# Side-chain changes in a minibinder against a Micrococcales N-acetyltransferase

Target N-acetyltransferase sequence: MSLNCQLPWYGPIVRIEPEPVIVASTVILRPWCAQDVTALTEIYRDPVSMQYIDVPQPYDANRATEFVLRAAGSRAAGTAFHYAVTLPDADTVLGSAYLHNIATSEVASDVSFLIHPRHRGRGWATAALVALSDAALHAGFRHIYARIDPSNSASESVVARAGFSRLRVEEGEVCWSRP

Starting binder sequence: NNKMYTVDDFLEDVREIVKANGKLSEEEQDELADKLIEGVKQNPDFDGLDPGIEYSYEQLAEIVDLIVELVLAQQ

In silico complex, binder last:
Amino acid sequence: MSLNCQLPWYGPIVRIEPEPVIVASTVILRPWCAQDVTALTEIYRDPVSMQYIDVPQPYDANRATEFVLRAAGSRAAGTAFHYAVTLPDADTVLGSAYLHNIATSEVASDVSFLIHPRHRGRGWATAALVALSDAALHAGFRHIYARIDPSNSASESVVARAGFSRLRVEEGEVCWSRP
Amino acid sequence: NNKMYTVDDFLEDVREIVKANGKLSEEEQDELADKLIEGVKQNPDFDGLDPGIEYSYEQLAEIVDLIVELVLAQQ
């Protein structure tokens, strides 16, 4: 039993927000913008990618527009932090990475990522996950969790290479954490 | 100005925030402002805005700027 669960709040409640632009050696993570609507429709209508992700189908420009707005609003609210994963030119969109399901009492966040299939196999998913997880820990999150379907061995390999440790199976998913 | 700003304050000011953008025609500004007001009032799950959250003016202005850019990108 933790004594801290029964004590009054002891300090300022700090909203934890990673930098909106995260620059890494092989990728840049930046906010989604209006020019990304086409790239989003390509990422989120691909049936191979959607095997493990539950987004509305058919994924069209209207759904991508709604997502761009929701991403901006959730960042402003501190409830989720969505990033476009790009090459170092900041324009070539490779995929998506985001912090979500923020647990205020644990000071923890889930992390998720998706690289478009035509961009896989080049280490960009690992690079994006390292960059976002490092930024989240630097911003003050104590724990970052990736929750992966056990049949999704490719994503489990990515999280393992990004330095996550396998913890347990929870609600049908494998939970990985950093630290 | 570091004042926190409610969604109700935003709805009172939305037309001025949209007009300040300057990239839309006056008719497009009015149409967008009407959609924002109605969307927030009619839908408690309106994407990106939670009525229970205090936003800064700057945060709401940035969201409006993004909406204007999305409108322009669809033309």
């Amino acid at each position: 039993m933790s004594l801290n669960c029964q004590l009054p709040w002891y300090g300022p409640i700090v909203r934890i927000e990673p930098e909106p632009v995260i620059v890494a050696s092989t990728v840049i993570l930046r906010p989604w913008c209006a020019q990304d609507v086409t790239a989003l429709t390509e990422i989120y209508r691909d049936p191979v990618s959607m095997q493990y992700i539950d987004v509305p189908q058919p994924y069209d420009a209207n759904r991508a527009t709604e997502f761009v707005l929701r991403a901006a609003g959730s960042r402003a609210a501190g409830t989720a932090f969505h990033y476009a994963v790009t090459l170092p030119d900041a324009d070539t969109v490779l995929g998506s990475a985001y912090l979500h399901n923020i647990a205020t009492s644990e000071v923890a966040s889930d992390v998720s990522f998706l690289i478009h299939p035509r961009h896989r196999g080049r280490g960009w998913a690992t690079a994006a996950l390292v960059a976002l997880s490092d930024a989240a820990l630097h911003a003050g999150f104590r724990h970052i969790y990736a929750r992966i379907d056990p049949s999704n061995s490719a994503s489990e390999s990515v999280v393992a290479r990004a330095g996550f440790s396998r913890l347990r199976v929870e609600e049908g998913e494998v939970c990985w954490s950093r630290p | 100005n570091n004042k926190m700003y409610t969604v109700d304050d935003f709805l009172e000011d939305v037309r001025e925030i949209v007009k300040a953008n300057g990239k839309l025609s006056e008719e497009e500004q009015d149409e967008l402002a009407d959609k924002l007001i109605e969307g927030v009032k009619q839908n408690p799950d309106f994407d990106g805005l939670d009525p229970g959250i205090e936003y800064s003016y700057e945060q709401l202005a940035e969201i409006v700027d993004l909406i204007v850019e999305l409108v322009l990108a669809q033309q």

All structures and effects described here are predicted by models, and none has been tested by experiment.

## D47E+Q59R

D47E+Q59R sharply decreases predicted affinity relative to the starting binder, which is the parent until a mutant improves on it. In the parent, loop residue D47 forms a salt bridge with target R70, while Q59 in helix 3 rests against target A76 and hydrogen-bonds to its backbone. Longer side chains may fit these sites poorly, but the mutant cannot be placed reliably.

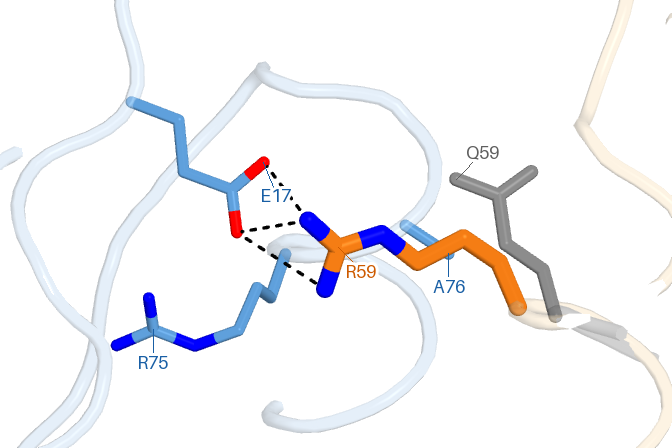
Q59R beside target E17, R75 and A76, with the old side chain gray, the new one orange and target residues blue. These views use one predicted model apiece and draw its polar contacts as dashes; the discussion ignores those that don't recur across predictions.

## Q59E+I63S

With Q59E+I63S, predicted affinity decreases steeply, and no dependable binding mode emerges. Glutamate lacks the amide that can donate a hydrogen bond to the backbone of target A76. Serine removes nonpolar bulk where binder I63 grazes target A72, G73 and A76. Either loss could matter.

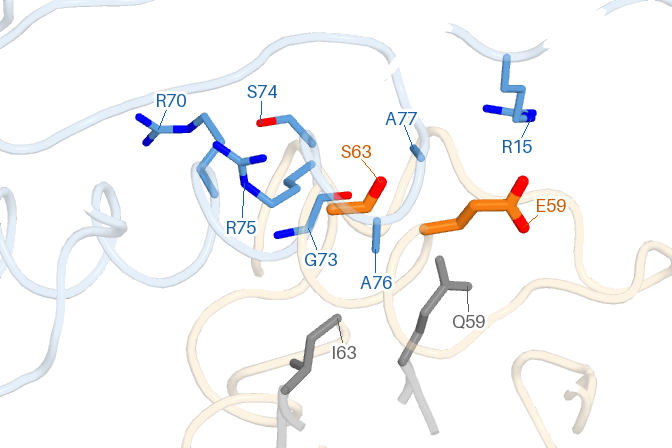
Q59E+I63S overlaid on the parent's pose, near target R15, G73, A76 and A77.

## G48A+Y55Q

G48A+Y55Q brings a large decrease in predicted affinity and an uncertain placement. Binder G48 lies close to target L69, R70 and G73, where even a methyl group may disturb the loop. Glutamine also removes the ring that binder Y55 lays against target A76.

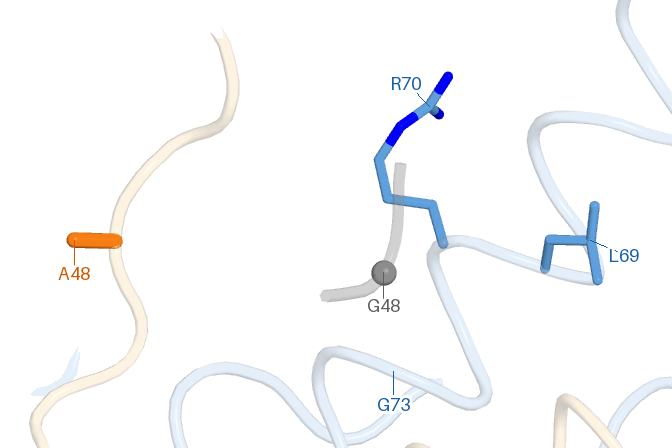
G48A overlaid on the parent's pose, near target L69, R70 and G73.

## Y55I+E69D

For Y55I+E69D, predicted affinity decreases greatly, leaving the new contacts unresolved. Binder E69 only brushes target A34 and Q35, so suspicion falls on position 55, where a branched side chain may not replace a flat ring against target A76.

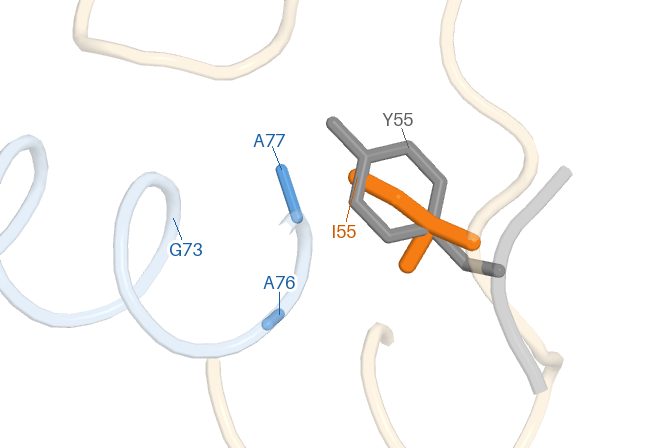
Y55I beside target G73, A76 and A77.

## Q59S+Q74H

Q59S+Q74H decreases predicted affinity sharply. The parent's glutamines hydrogen-bond to the backbone of target A76 and to target T65, respectively. Serine and histidine may lack the reach or geometry for these bonds, although no reliable complex shows this.

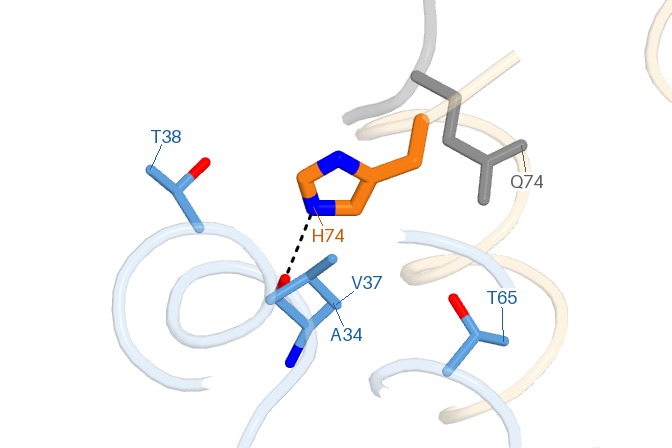
Q74H beside target A34, V37, T38 and T65.

## Q59W+I63F

With Q59W+I63F, predicted affinity decreases and the binder's position becomes unclear. Aromatic rings may crowd the surface formed by target A72, G73 and A76, and tryptophan gives up the amide of binder Q59.

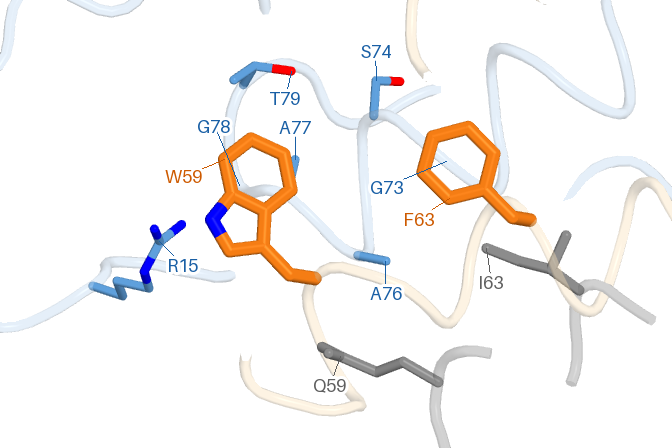
Q59W+I63F overlaid on the parent's pose, near target R15, G73, A76 and A77.

## G48K+I67Y

G48K+I67Y decreases predicted affinity, with no settled binding mode. Lysine adds a long, charged chain near target R70, and tyrosine enlarges a binder residue already touching target L69. Repulsion and crowding are both plausible.

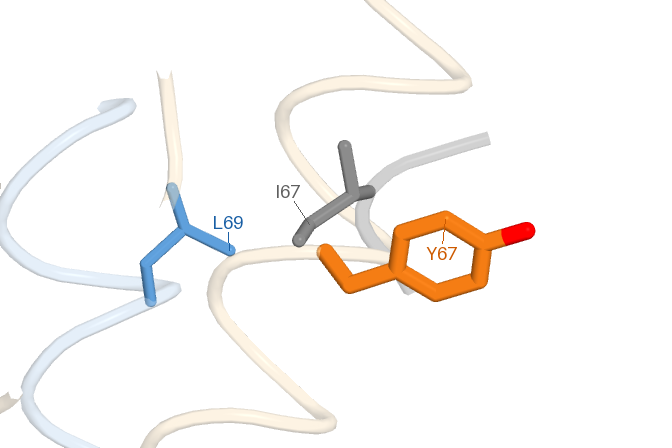
I67Y overlaid on the parent's pose, near target L69.

## D47L+I67A

D47L+I67A greatly increases predicted affinity and becomes the parent. Binder position 47 trades its salt bridge with target R70 for nonpolar contact with target L69, which the smaller A67 still touches. Binder V7 gains contact with target E66, and binder L11 with target T65 and L69.

An exposed salt bridge often contributes little because water competes for both charges. Covering target L69 may be worth more, with alanine perhaps making room for the incoming leucine. Neither change is tested alone, so the gain belongs to the pair.

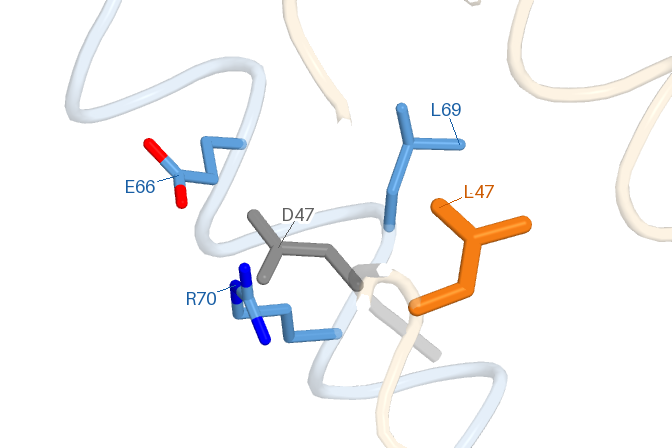
D47L beside target E66, L69 and R70.

## L49T+A67I

L49T+A67I causes a large decrease in predicted affinity against the new parent. Binder L49 lies against target G73, whereas threonine meets target S74. The restored I67 touches target L69, but binder L11, L66 and L70 all lose that residue, suggesting that the extra bulk displaces its neighbors. New contacts, including hydrogen bonds from binder R15 to target N62 and from binder Y55 to the backbone of target G73, do not compensate.

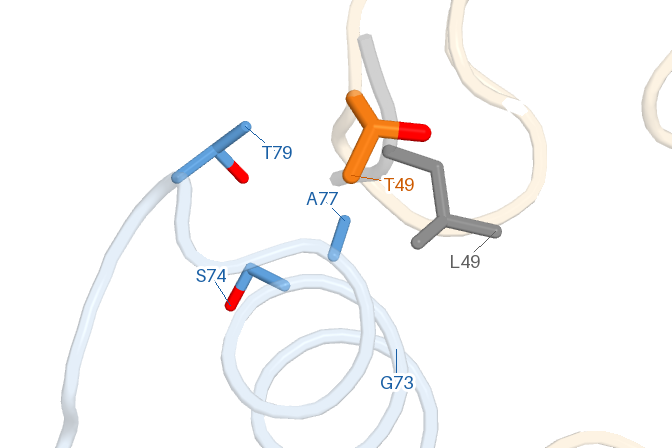
L49T near target G73, S74, A77 and T79, with the parent overlaid on the mutant's pose.

## G48L+L66W

With G48L+L66W, predicted affinity decreases steeply and the complex is poorly defined. In this parent, G48 makes a main-chain hydrogen bond with the backbone of target S74, and L66 sits against target V68 and L69. Larger residues could disrupt either close fit.

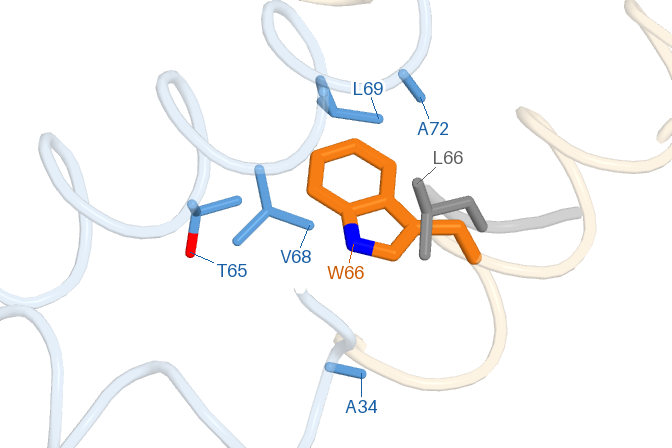
L66W overlaid on the parent's pose, near target A34, T65, V68, L69 and A72.

## D8W+E69V

D8W+E69V increases predicted affinity, and both changes join the parent. In helix 1, binder D8 gives up a salt bridge with target R63, and tryptophan finds no lasting partner. Binder V69, like the glutamate before it, only grazes target A34. These local contacts do not explain the gain.

Elsewhere, binder F46, Q59 and I63 gain contact with target E66, A76 and A72, respectively, while binder V7 and L11 lose the contacts acquired earlier. The effect may therefore come from a shift in how the binder sits.

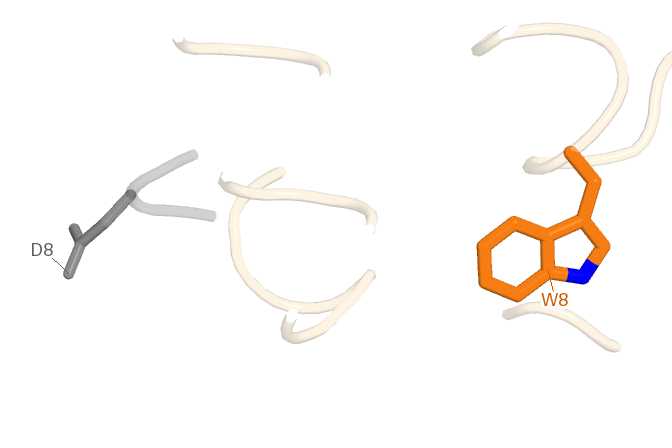
D8W with the parent overlaid on the mutant's pose and no target residue near enough to draw.

## G48E+Q59Y

For G48E+Q59Y, predicted affinity decreases sharply, without a trustworthy placement. Both parent residues hydrogen-bond to the target backbone, at S74 and A76. Glutamate may restrict the loop's shape, and tyrosine is unlikely to reproduce glutamine's geometry.

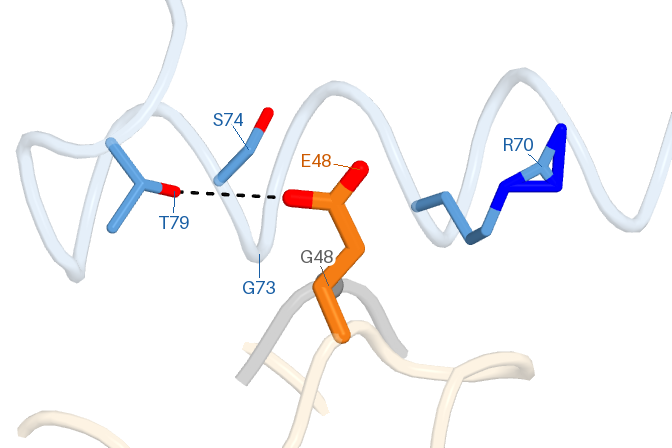
G48E beside target R70, G73, S74 and T79.

## D45I+D50Y

D45I+D50Y greatly decreases predicted affinity and leaves the binding mode uncertain. Binder D45 only skims target R70, and binder D50 target A77 and T79, so direct contacts explain little. The aspartates might instead support the loop's conformation.

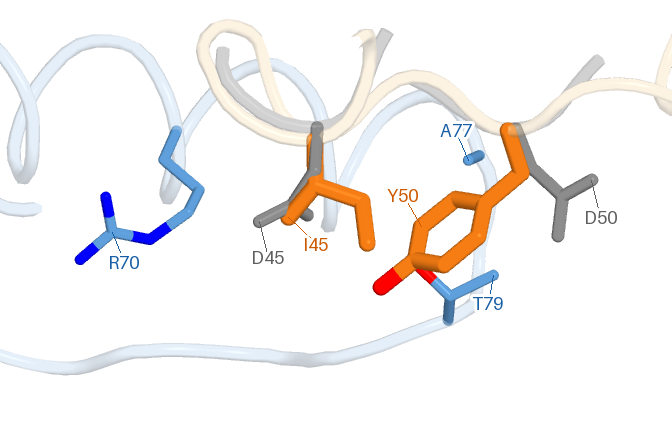
D45I+D50Y beside target R70, A77 and T79.

## V69M+Q74Y

V69M+Q74Y leaves predicted affinity essentially unchanged, and the parent is retained. Methionine remains marginal to target A34. Binder Y74 replaces the hydrogen bond to target T65 with one to the backbone of target A34 and leans on target V37, while binder I53 loses target A77. Gains and losses appear to balance.

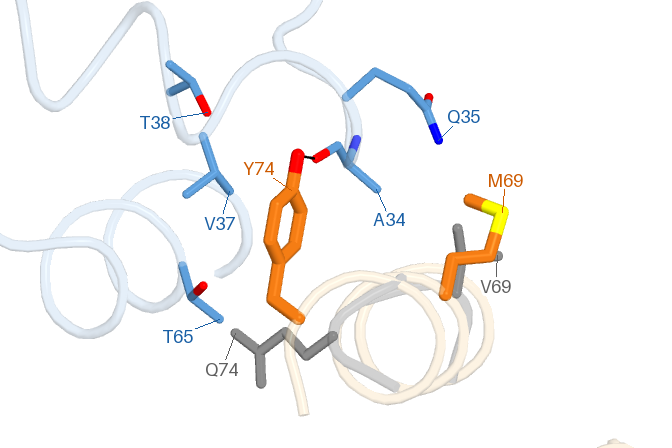
V69M+Q74Y beside target A34, Q35, V37, T38 and T65.

## M4L+G48H

With M4L+G48H, predicted affinity decreases steeply. Binder position 4 has no persistent target contact in either form, which points toward position 48. Histidine touches target R70 and S74 and hydrogen-bonds to the latter, but the bond between backbones disappears and binder I63 loses target G73. The side chain may wedge the surfaces apart.

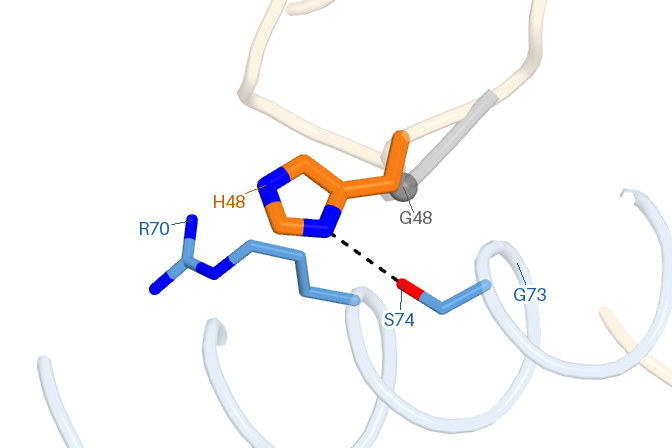
G48H beside target R70, G73 and S74.

## G48N+A73E

G48N+A73E decreases predicted affinity. Asparagine contacts target R70 and S74 much as histidine does, again without the bond between backbones. Binder E73 reaches target A34 and hydrogen-bonds to target Q35, and binder D45 gains a backbone hydrogen bond to target R70. However, binder F46 and I63 lose target E66 and G73, so the added contacts seem unable to replace the close fit that glycine allows.

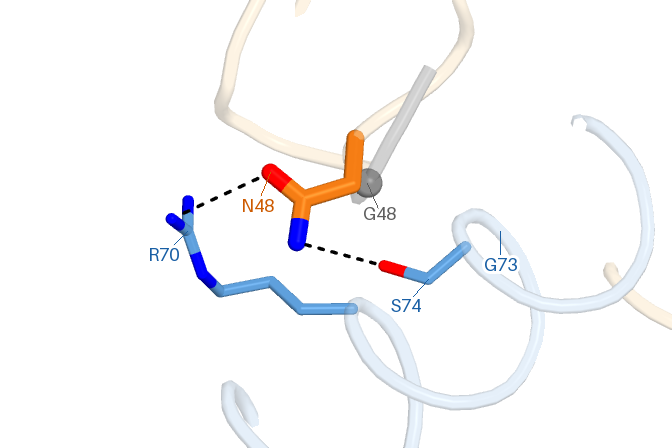
G48N beside target R70, G73 and S74.

## M4Q+L47Q

M4Q+L47Q produces a large decrease in predicted affinity, with no reliable complex. Since binder M4 has no stable target partner, the likelier cause is a polar amide replacing the leucine that covers target L69.

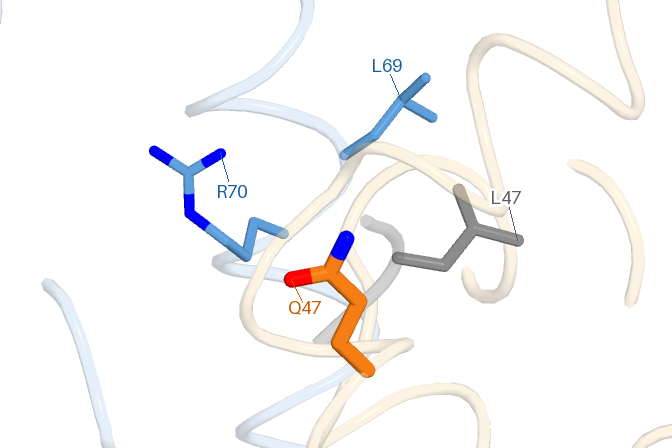
L47Q overlaid on the parent's pose, near target L69 and R70.

## D8W+D47L+I67A+E69V

The best design of the series carries D8W+D47L+I67A+E69V. Its predicted affinity is far above that of the starting binder, and its interface is modelled with confidence.

Final binder sequence: NNKMYTVWDFLEDVREIVKANGKLSEEEQDELADKLIEGVKQNPDFLGLDPGIEYSYEQLAEIVDLAVVLVLAQQ

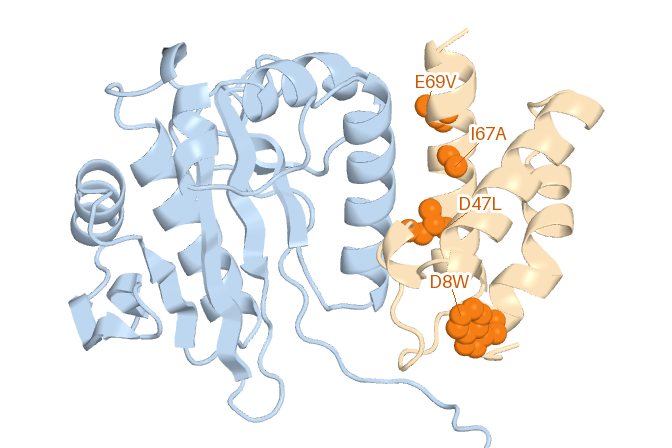
The final complex, with the target pale blue, the binder pale orange and side chains that differ from the start as orange spheres.

The predictions favor a nonpolar cover for target L69, built from binder L47, L66, A67 and L70, with leucine at 47 paired with a small residue at 67. Binder L49, I53, Y55 and I63 extend this cover over the small target residues A72, G73, A76 and A77, and binder F46 meets target E66. Hydrogen bonds from binder G48 and Q59 to the target backbone complete the fit, along with one from position 74, where tyrosine appears tolerated in place of glutamine. Binder W8 and V69 are favored together, apparently indirectly.

The predictions disfavor every mutant that replaces binder G48, Y55, Q59 or I63. They also argue against polar residues at 47 or 49, aromatic bulk at 66 or 67, and removing D45 and D50 together. Because the changes come in pairs, these preferences remain inferences, best supported for glycine at 48 and glutamine at 59.